Antibody variants against a bacterial DUF3788 domain-containing protein

The target is a bacterial DUF3788 domain-containing protein: MIDIQNKNSSPSLDEIVEYIRNPVFLEFCEDVKIKFNAKEQLDFSSCSWEYGWNVKFKKSGKNLCTIYPREEYFTVLIVVGKKQKEAVEDILSDCSDRIKDVYHQTKEGNGQKWLMIDLEDKDKTYEDVLRLINIRKN

The starting antibody Fv, numbered sequentially along each chain, is: VH: QVQLVQSGAEVKKPGASVKVSCKAFGYTFTYFYMHWVRQAPGQGLEWVGWIHPFSSSTRYAQKFQGRVTMTRDTSISTAYMELSRLRSDDTAVYYCARMLQGAGIGYFDYWGQGTMVTVSS VL: DIQMTQSPSSVSASVGDRVTIACQASQSINGDVNWYQQRPGKAPQLLIYKASNLQSGVPSRFSGSGSGTDFTLTINSLQPEDFATYYCQQILLQYVTFGGGTKLEIK

The predicted pose of the binder on its target:
């Protein structure tokens, strides 16, 4: 098992898949790559809570989401800036309770909300995360 | 309004166990980490551990490994901390605290009122 | 293990004074230090997050700064209600460490 907190040892995506041990993660990665024509990038975070290796998905230099590996689930970070706020709020009433609550409880900093959404199943929240990534894309 | 309401004070003898509850109001309980922090009389804050109610995963400070168990009941939005084989130096106020994540960090934005646990022979 | 050394352990000051409290981590951290205020008999309350960001409702006389291993909390015009104990907090590898606390007393 890899040590995702060792900055001197960059993992492969396959090693991250094995660390998480939830097939929904690989499905999510493929959905993001295919639906948004995005490329994955392994990155190391020195942030206090999210210290360690993560997976970013980018399109044309723009970060669409960041995924923090967990054991048997994963956390998706989506940044909602001033540009995306209206579009996100327009769909919010149709989103799962999980998405609504994360959005309303997340503090805004420098005009941005950093939405941290846990996923373990391919459910309504999973589909709504893909909708949020689409808004983030454009 | 976010509020964390803890169970009442407990008096225990050495060797016993105590289970403190923390009921969450005003937010979706499963989406935020819940931490436990204790404070012995006249002393500083000491982190005990966390539970993530989404997955029930936990992490405990090394000092408490093998003696603490953190659980939750999502149907009543309640987190629990159980400490076993109590000693007199476990006498403290025990707080639950919600961790809010933002900008890649965590911080405790709401705390319970505290539960005094007294361990005396 | 990361250790947070907080100094001074106590300080006596007058209303209107400028007070600075220091917190030093045993190893470099990414500016992810939080500060809490605890009034006697009360639960702690968040004061500053991520080294320098004031929590909603915190007066502007409070400020935080620092990076790496060295962090400070400053109160620029001490008021009677600031009489409390202050704790720094650090999180790394999903473990939490508090400083030992600084008790602020009125002279």
């Amino acid at each position: 098992m890899i040590d995702i907190q060792n900055k001197n040892s960059s993992p492969s995506l396959d090693e991250i898949v094995e660390y998480i041990r939830n097939p929904v993660f690989l499905e999510f990665c493929e959905d993001v790559k295919i639906k948004f024509n995005a490329k994955e990038q392994l990155d190391f975070s020195s942030c206090s809570w999210e210290y360690g290796w993560n997976v970013k998905f980018k399109k044309s230099g723009k970060n669409l989401c960041t995924i923090y590996p967990r054991e048997e689930y994963f956390t998706v970070l989506i940044v909602v800036g001033k540009k995306q706020k209206e579009a996100v709020e327009d769909i919010l009433s149709d989103c799962s309770d999980r998405i609504k609550d994360v959005y309303h409880q997340t503090k805004e900093g420098n005009g941005q909300k950093w939405l941290m959404i846990d996923l373990e199943d391919k459910d309504k929240t999973y589909e709504d995360v893909l909708r949020l990534i689409n808004i983030r894309k454009n | 309004q976010v509020q964390l309401v803890q169970s009442g004070a407990e008096v225990k003898k050495p060797g016993a166990s105590v289970k403190v509850s923390c009921k969450a109001f005003g937010y979706t309980f499963t989406y935020f980490y819940m931490h436990w922090v204790r404070q012995a009389p006249g002393q500083g804050l000491e982190w005990v551990g966390w539970i993530h109610p989404f997955s029930s995963s936990t992490r405990y400070a090394q000092k408490f490994q093998g003696r603490v168990t953190m659980t939750r009941d999502t149907s009543i939005s309640t987190a629990y901390m159980e400490l076993s084989r109590l000693r007199s130096d476990d006498t403290a106020v025990y707080y639950c605290a919600r961790m809010l994540q933002g900008a890649g960090i965590g911080y405790f934005d709401y705390w319970g009122q505290g539960t005094m646990v007294t361990v005396s022979s | 293990d990361i250790q947070m050394t907080q100094s001074p352990s106590s300080v006596s000051a007058s209303v209107g004074d400028r007070v600075t409290i220091a917190c030093q981590a045993s190893q470099s951290i990414n500016g992810d230090v939080n500060w809490y205020q605890q009034r006697p008999g009360k639960a702690p309350q968040l004061l500053i997050y991520k080294a320098s960001n004031l929590q909603s409702g915190v007066p502007s006389r409070f400020s935080g700064s620092g990076s790496g291993t060295d962090f400070t909390l400053t109160i620029n015009s001490l008021q009677p209600e600031d009489f409390a104990t202050y704790y720094c907090q650090q999180i790394l590898l999903q473990y939490v460490t508090f400083g030992g606390g600084t008790k602020l007393e009125i002279k």

Every structure and outcome here comes from computational prediction, and none has been measured at the bench.

Which way do you think L:Q94→K pushes the predicted affinity, up or down? Down, compared with the starting design, our first reference. L:Q94 sits in CDR-L3 and rests against target W49 (L: and H: mark the binder's light and heavy chains, and target residues have no prefix). With the longer, positively charged lysine, the complex cannot be modelled reliably, so there are no new contacts to explain the drop. The glutamine stays.

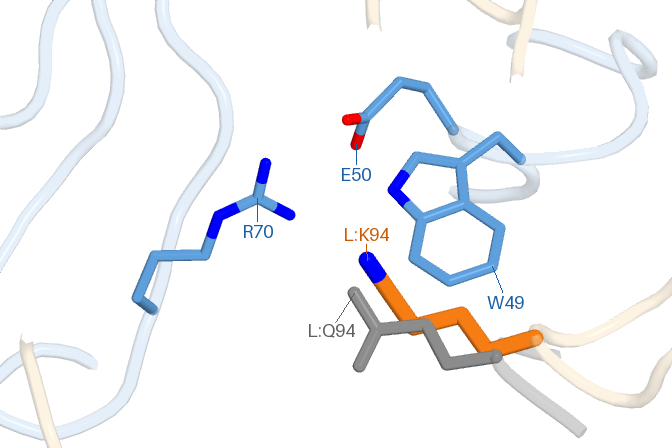
L:Q94→K is shown with the old side chain in gray, the new one in orange and target W49, E50 and R70 in blue. Throughout, dashed lines are the polar contacts of just the one model drawn; the text goes by what most predictions agree on, which may be fewer bonds.

What about H:Y33→P together with H:F54→Y: gain, loss or wash? A large predicted loss. In the reference, H:Y33 in CDR-H1 lies against W49 and hydrogen bonds to Y73, while H:F54 in CDR-H2 touches Y73, D118 and E120. The variant finds no dependable placement on the target. Proline removes an aromatic ring and its hydroxyl and also constrains the backbone, which makes it a reasonable suspect, but this pair alone cannot assign blame. Neither change is kept.

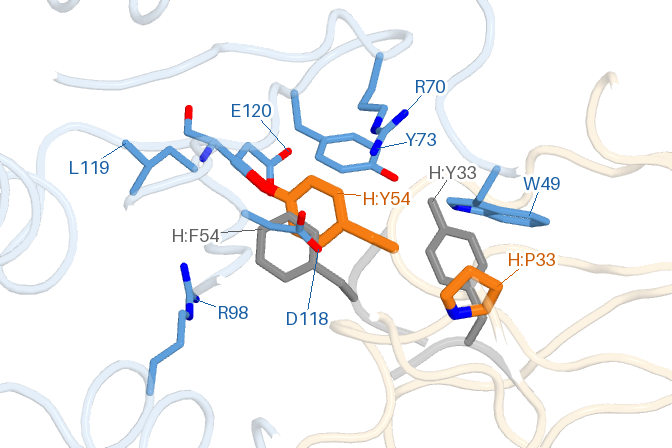
H:Y33→P and H:F54→Y are shown with target W49, Y73, D118 and E120.

Does combining H:H52→F with L:D32→N tend to improve or spoil modelled binding? It tends to spoil it. H:H52 in CDR-H2 touches Y73 and hydrogen bonds to D118, and L:D32 in CDR-L1 hydrogen bonds to the side chain and backbone of S48. Phenylalanine cannot make histidine's hydrogen bond, and asparagine trades a charged acceptor for a neutral amide. Either could matter, but the new complex is too uncertain to show what happens. The reference stands.

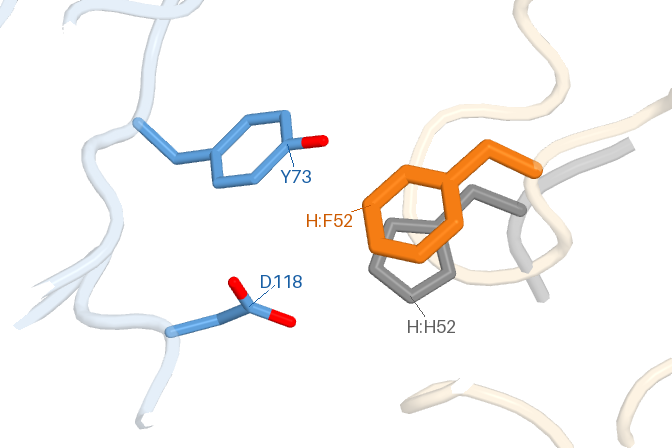
H:H52→F is shown beside target Y73 and D118.

Does H:F54→Y on its own outperform the reference? No, they are predicted to perform alike. Tyrosine keeps the ring's contacts with Y73, D118 and E120 and adds a hydrogen bond to the E120 backbone. Further contacts appear elsewhere, including a hydrogen bond from L:Q94 to the W49 backbone, yet they bring no clear advantage, and phenylalanine stays. Since tyrosine is tolerated here, the earlier loss with H:Y33→P probably comes from the proline.

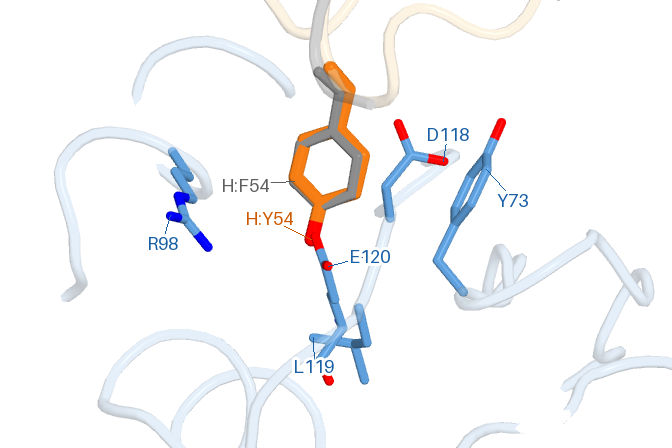
H:F54→Y is shown with target Y73, R98, D118, L119 and E120.

Would you expect H:I105→F to move the computed affinity up or down? Up, and by a long way. This CDR-H3 isoleucine only grazes W49, whereas phenylalanine settles against C47 in the same target loop. L:Q94 also gains a hydrogen bond to the W49 backbone. That bond appeared with H:F54→Y to no clear benefit, so the likelier explanation is that the broad ring covers surface the isoleucine cannot reach. This variant becomes the reference.

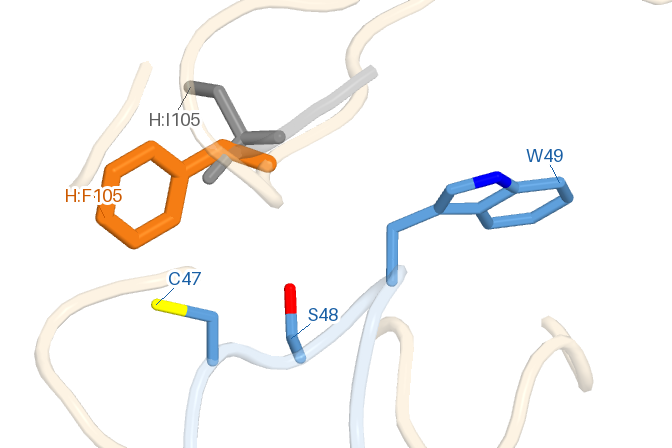
H:I105→F is shown with target C47, S48 and W49.

On this new reference, is L:Q94→K a gain, a loss or a wash? A loss in predicted binding, and a large one. Lysine still touches W49, but it gives up glutamine's hydrogen bond to that residue's backbone and brings its positive charge close to R70. Elsewhere, H:F54 loses contact with L119. The missing bond and the charge repulsion plausibly both contribute, and the change is set aside.

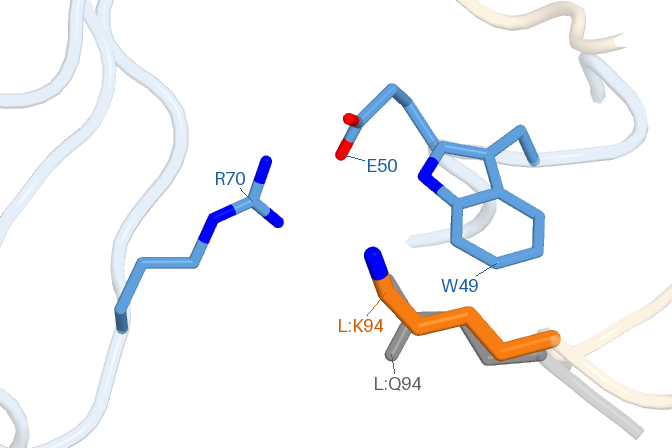
L:Q94→K is shown near target W49, E50 and R70.

Is H:G106→V likely to improve or spoil binding? It is predicted to improve it. Glycine at this CDR-H3 position hardly reaches W49, while valine puts a compact hydrophobic side chain against the tryptophan. Nearby, H:Q101 gains a hydrogen bond to E50 and H:F105 meets K107, although H:G104 loses a backbone hydrogen bond with W49. Better enclosure of the tryptophan, along with these adjustments, may outweigh that cost. The valine is carried forward.

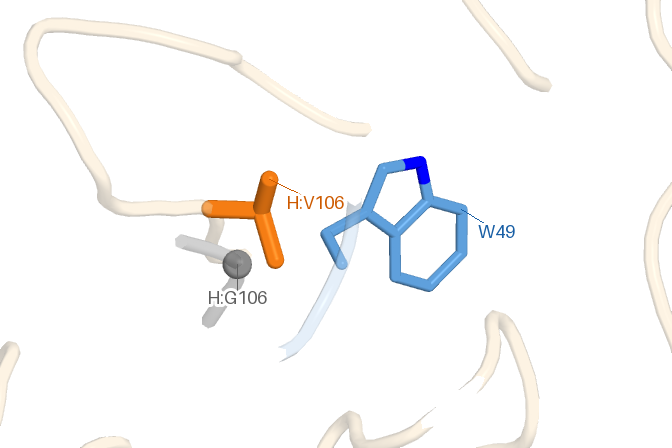
H:G106→V is shown beside target W49.

Does the L:I91→F variant do better than the reference? Yes, it outperforms it in modelled binding. Isoleucine and phenylalanine at this CDR-L3 position both lie against S48 and W49, and elsewhere H:Y31 picks up a contact with D101. The larger, flatter side chain may fit the target loop more closely, but its partners are unchanged, so the contacts do not settle the reason. L:F91 joins the reference.

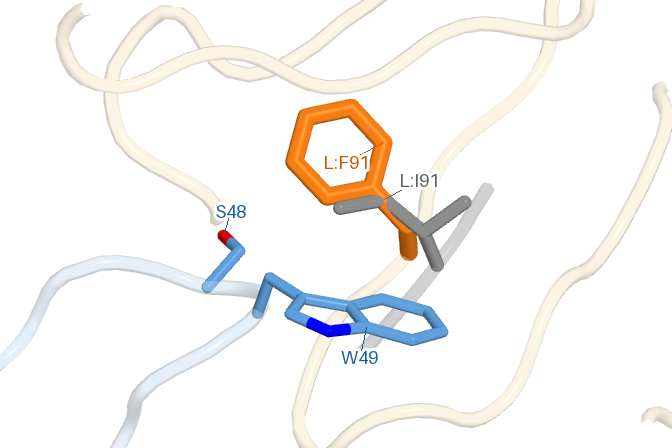
L:I91→F is shown with target S48 and W49.

In which direction does H:F32→H push the predicted affinity? Neither, it seems. The CDR-H1 phenylalanine leans on Q105, and histidine hydrogen bonds to that residue instead, while H:F54 loses its contact with target R98. A glutamine offers both a surface to rest on and an amide to bond with, so this may be an even trade. The reference keeps phenylalanine.

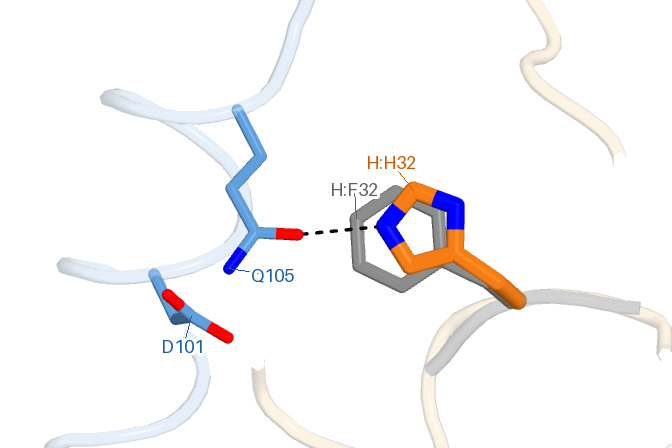
H:F32→H is shown with target D101 and Q105.

How would you call H:H35→I paired with L:Q94→F: gain, loss or wash? A heavy loss, by the prediction. H:H35 in CDR-H1 and L:Q94 both touch W49, and the glutamine also hydrogen bonds to its backbone. With both replaced by nonpolar residues, no trustworthy arrangement of the complex emerges. Hydrophobicity alone is apparently not enough around this tryptophan, though we cannot separate the effects of the two changes. Both are dropped.

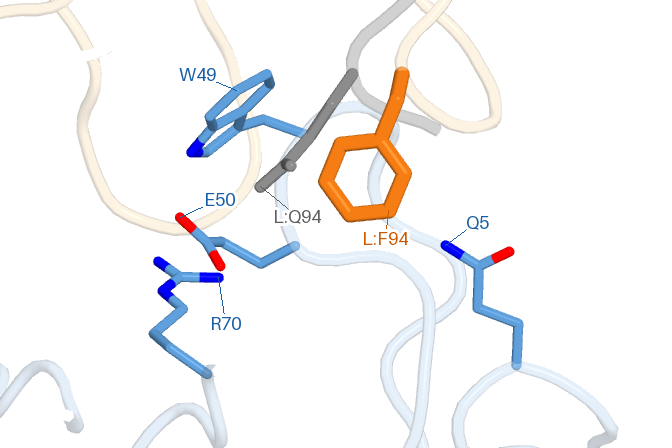
L:Q94→F is shown with target Q5, W49, E50 and R70.

Does H:R98→L tend to help or harm computed binding? It harms it badly. This arginine at the base of CDR-H3 hydrogen bonds to Q105, whereas the shorter, nonpolar leucine makes no consistent contact with the target. H:Y27 comes to touch Q105, but H:L100 loses K107 and H:Q101 loses its bond to E50. Those losses along the loop suggest that the arginine also helps hold CDR-H3 in position. It stays.

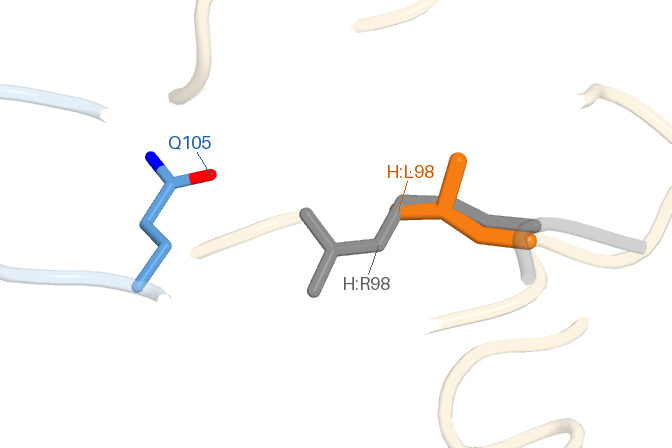
H:R98→L is shown near target Q105.

Can the L:Q94→Y variant beat the reference? No, it is predicted to underperform by a wide margin. Tyrosine remains against W49 and forms a hydrogen bond to R70, but the bond to the W49 backbone disappears. Lysine lost that same bond when it was last tried, so a link to R70 seems a poor substitute, and the ring's bulk may add to the trouble. The reference is unchanged.

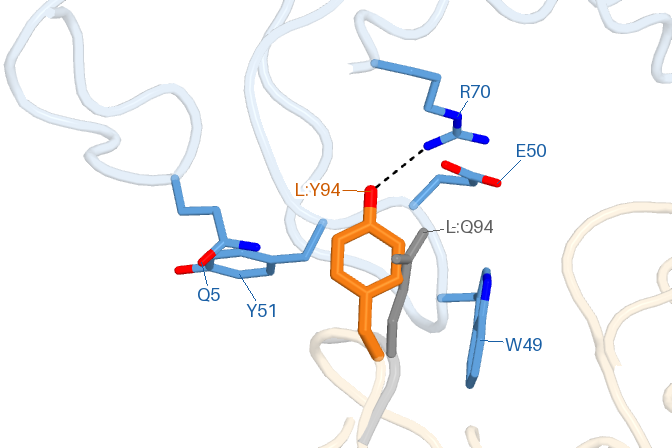
L:Q94→Y is shown with target Q5, W49, E50, Y51 and R70.

Where do H:Y31→I and L:Q94→K together take the predicted affinity, up or down? Up. In CDR-H1, H:Y31 touches target R98, D101 and V102 and hydrogen bonds to the side chain and backbone of that arginine. The smaller isoleucine keeps D101 and V102, while neighboring H:T30 takes over hydrogen bonding to target R98. L:K94 is still close to R70, but this time it retains both the W49 contact and the backbone hydrogen bond, and it forms a salt bridge with E50.

These interactions may explain why lysine is acceptable here after faring poorly alone on earlier references. Neither change is tried singly on this reference, however, so the credit belongs to the pair. Both are carried forward.

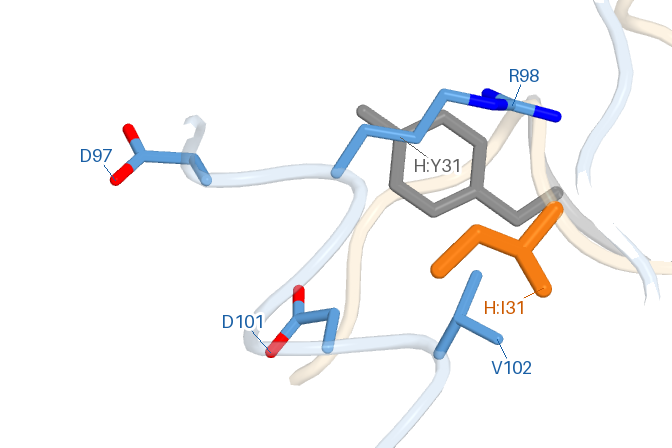
H:Y31→I is shown with target D97, R98, D101 and V102.

And H:H52→N: gain, loss or wash? A predicted wash. Asparagine preserves histidine's hydrogen bond to D118 and bonds to Y73 instead of resting against it, and H:S55 also gains a bond to Y73. Both residues can donate a hydrogen bond to the aspartate, which the phenylalanine in the earlier pair could not, so that ability may matter more than having a ring. Histidine remains in the reference.

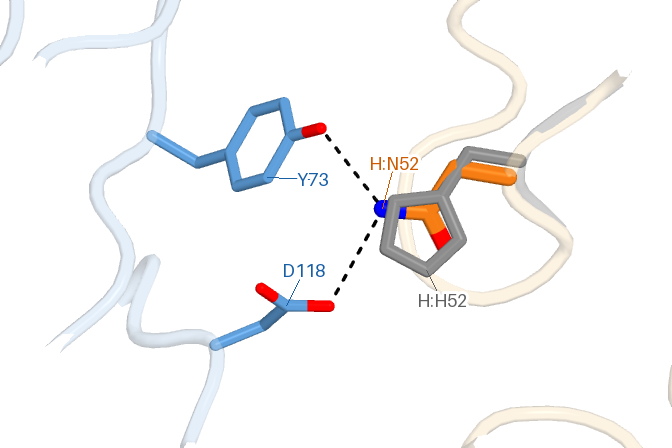
H:H52→N is shown beside target Y73 and D118.

Would you say H:Q101→I improves or spoils modelled binding? It seems to do neither. The CDR-H3 glutamine hydrogen bonds to E50 and touches M116, and isoleucine gives those up to lie against W49. The new hydrophobic contact may roughly repay what is lost. The change is not kept.

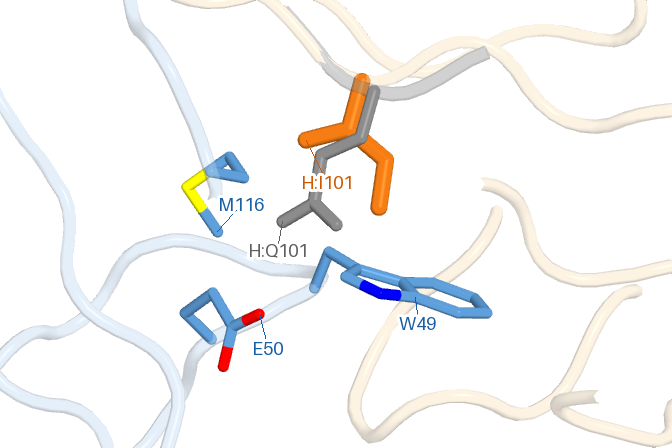
H:Q101→I is shown with target W49, E50 and M116.

Does the H:A103→Y variant outperform the reference? No, their predicted binding is much the same. Alanine at this CDR-H3 position already touches W114, and the much larger tyrosine finds no additional partner. There appears to be room for a ring but little reward for it, so alanine stays.

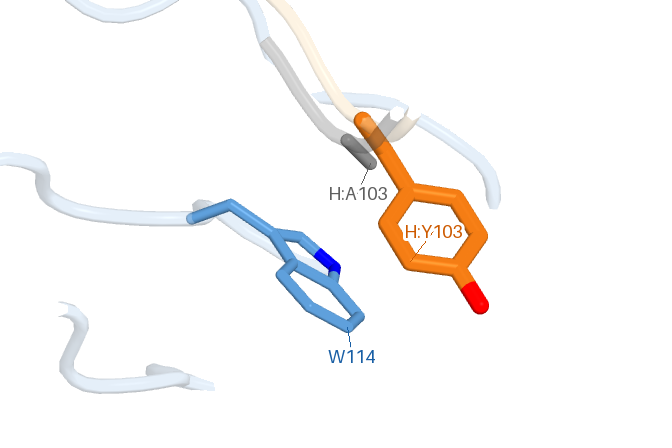
H:A103→Y is shown beside target W114.

The best design overall carries H:Y31→I, H:I105→F, H:G106→V, L:I91→F and L:Q94→K. Its interface is modelled with confidence, and it is predicted to bind far better than the starting design.

Its sequence is: VH: QVQLVQSGAEVKKPGASVKVSCKAFGYTFTIFYMHWVRQAPGQGLEWVGWIHPFSSSTRYAQKFQGRVTMTRDTSISTAYMELSRLRSDDTAVYYCARMLQGAGFVYFDYWGQGTMVTVSS VL: DIQMTQSPSSVSASVGDRVTIACQASQSINGDVNWYQQRPGKAPQLLIYKASNLQSGVPSRFSGSGSGTDFTLTINSLQPEDFATYYCQQFLLKYVTFGGGTKLEIK

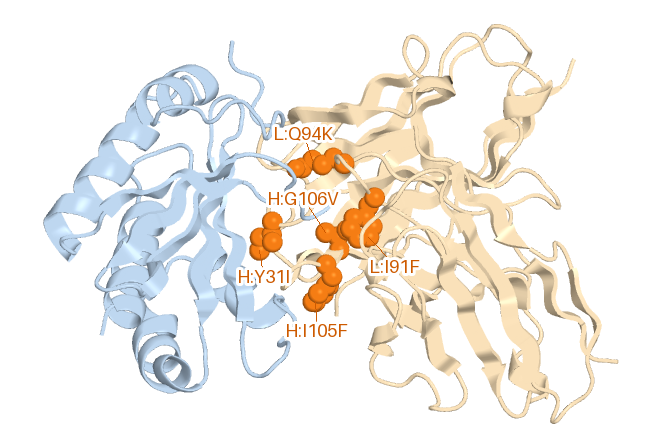
The whole final complex is shown with the target in pale blue, the binder in pale orange and the side chains that differ from the start as orange spheres.

So what does this target want from a binder? The predictions chiefly favor a close fit around the target loop from C47 to Y51. W49 is surrounded by H:Y33, H:H35, H:W50, H:M99, H:V106, L:F91 and L:K94. The single changes that help all put larger nonpolar side chains near this loop: valine at H:106 and phenylalanine at L:91 and H:105, with H:F105 lying against K107 in the final design. At L:94, they favor a flexible polar side chain that can hydrogen bond to the W49 backbone. Glutamine serves, while lysine succeeds only alongside H:Y31→I, in a model where it also reaches E50.

Away from that loop, the favored design has an arginine at H:98 bonding to Q105 and a hydrogen bond donor at H:52 facing D118. L:D32 holds S48, an aromatic ring at H:54 covers Y73 and its neighbors, and H:T28, H:T30 and H:I31 meet the helix carrying target R98, D101 and V102. The alternatives tried singly at H:32, H:52, H:54, H:101 and H:103 are tolerated without clear gain.

The predictions argue against leucine at H:98, tyrosine at L:94 and probably proline at H:33. They also disfavor H:H52→F with L:D32→N, and H:H35→I with L:Q94→F, although those are judged only as pairs. Overall, they favor adding hydrophobic bulk near W49 while preserving the polar anchors to the W49 backbone, S48, Q105 and D118.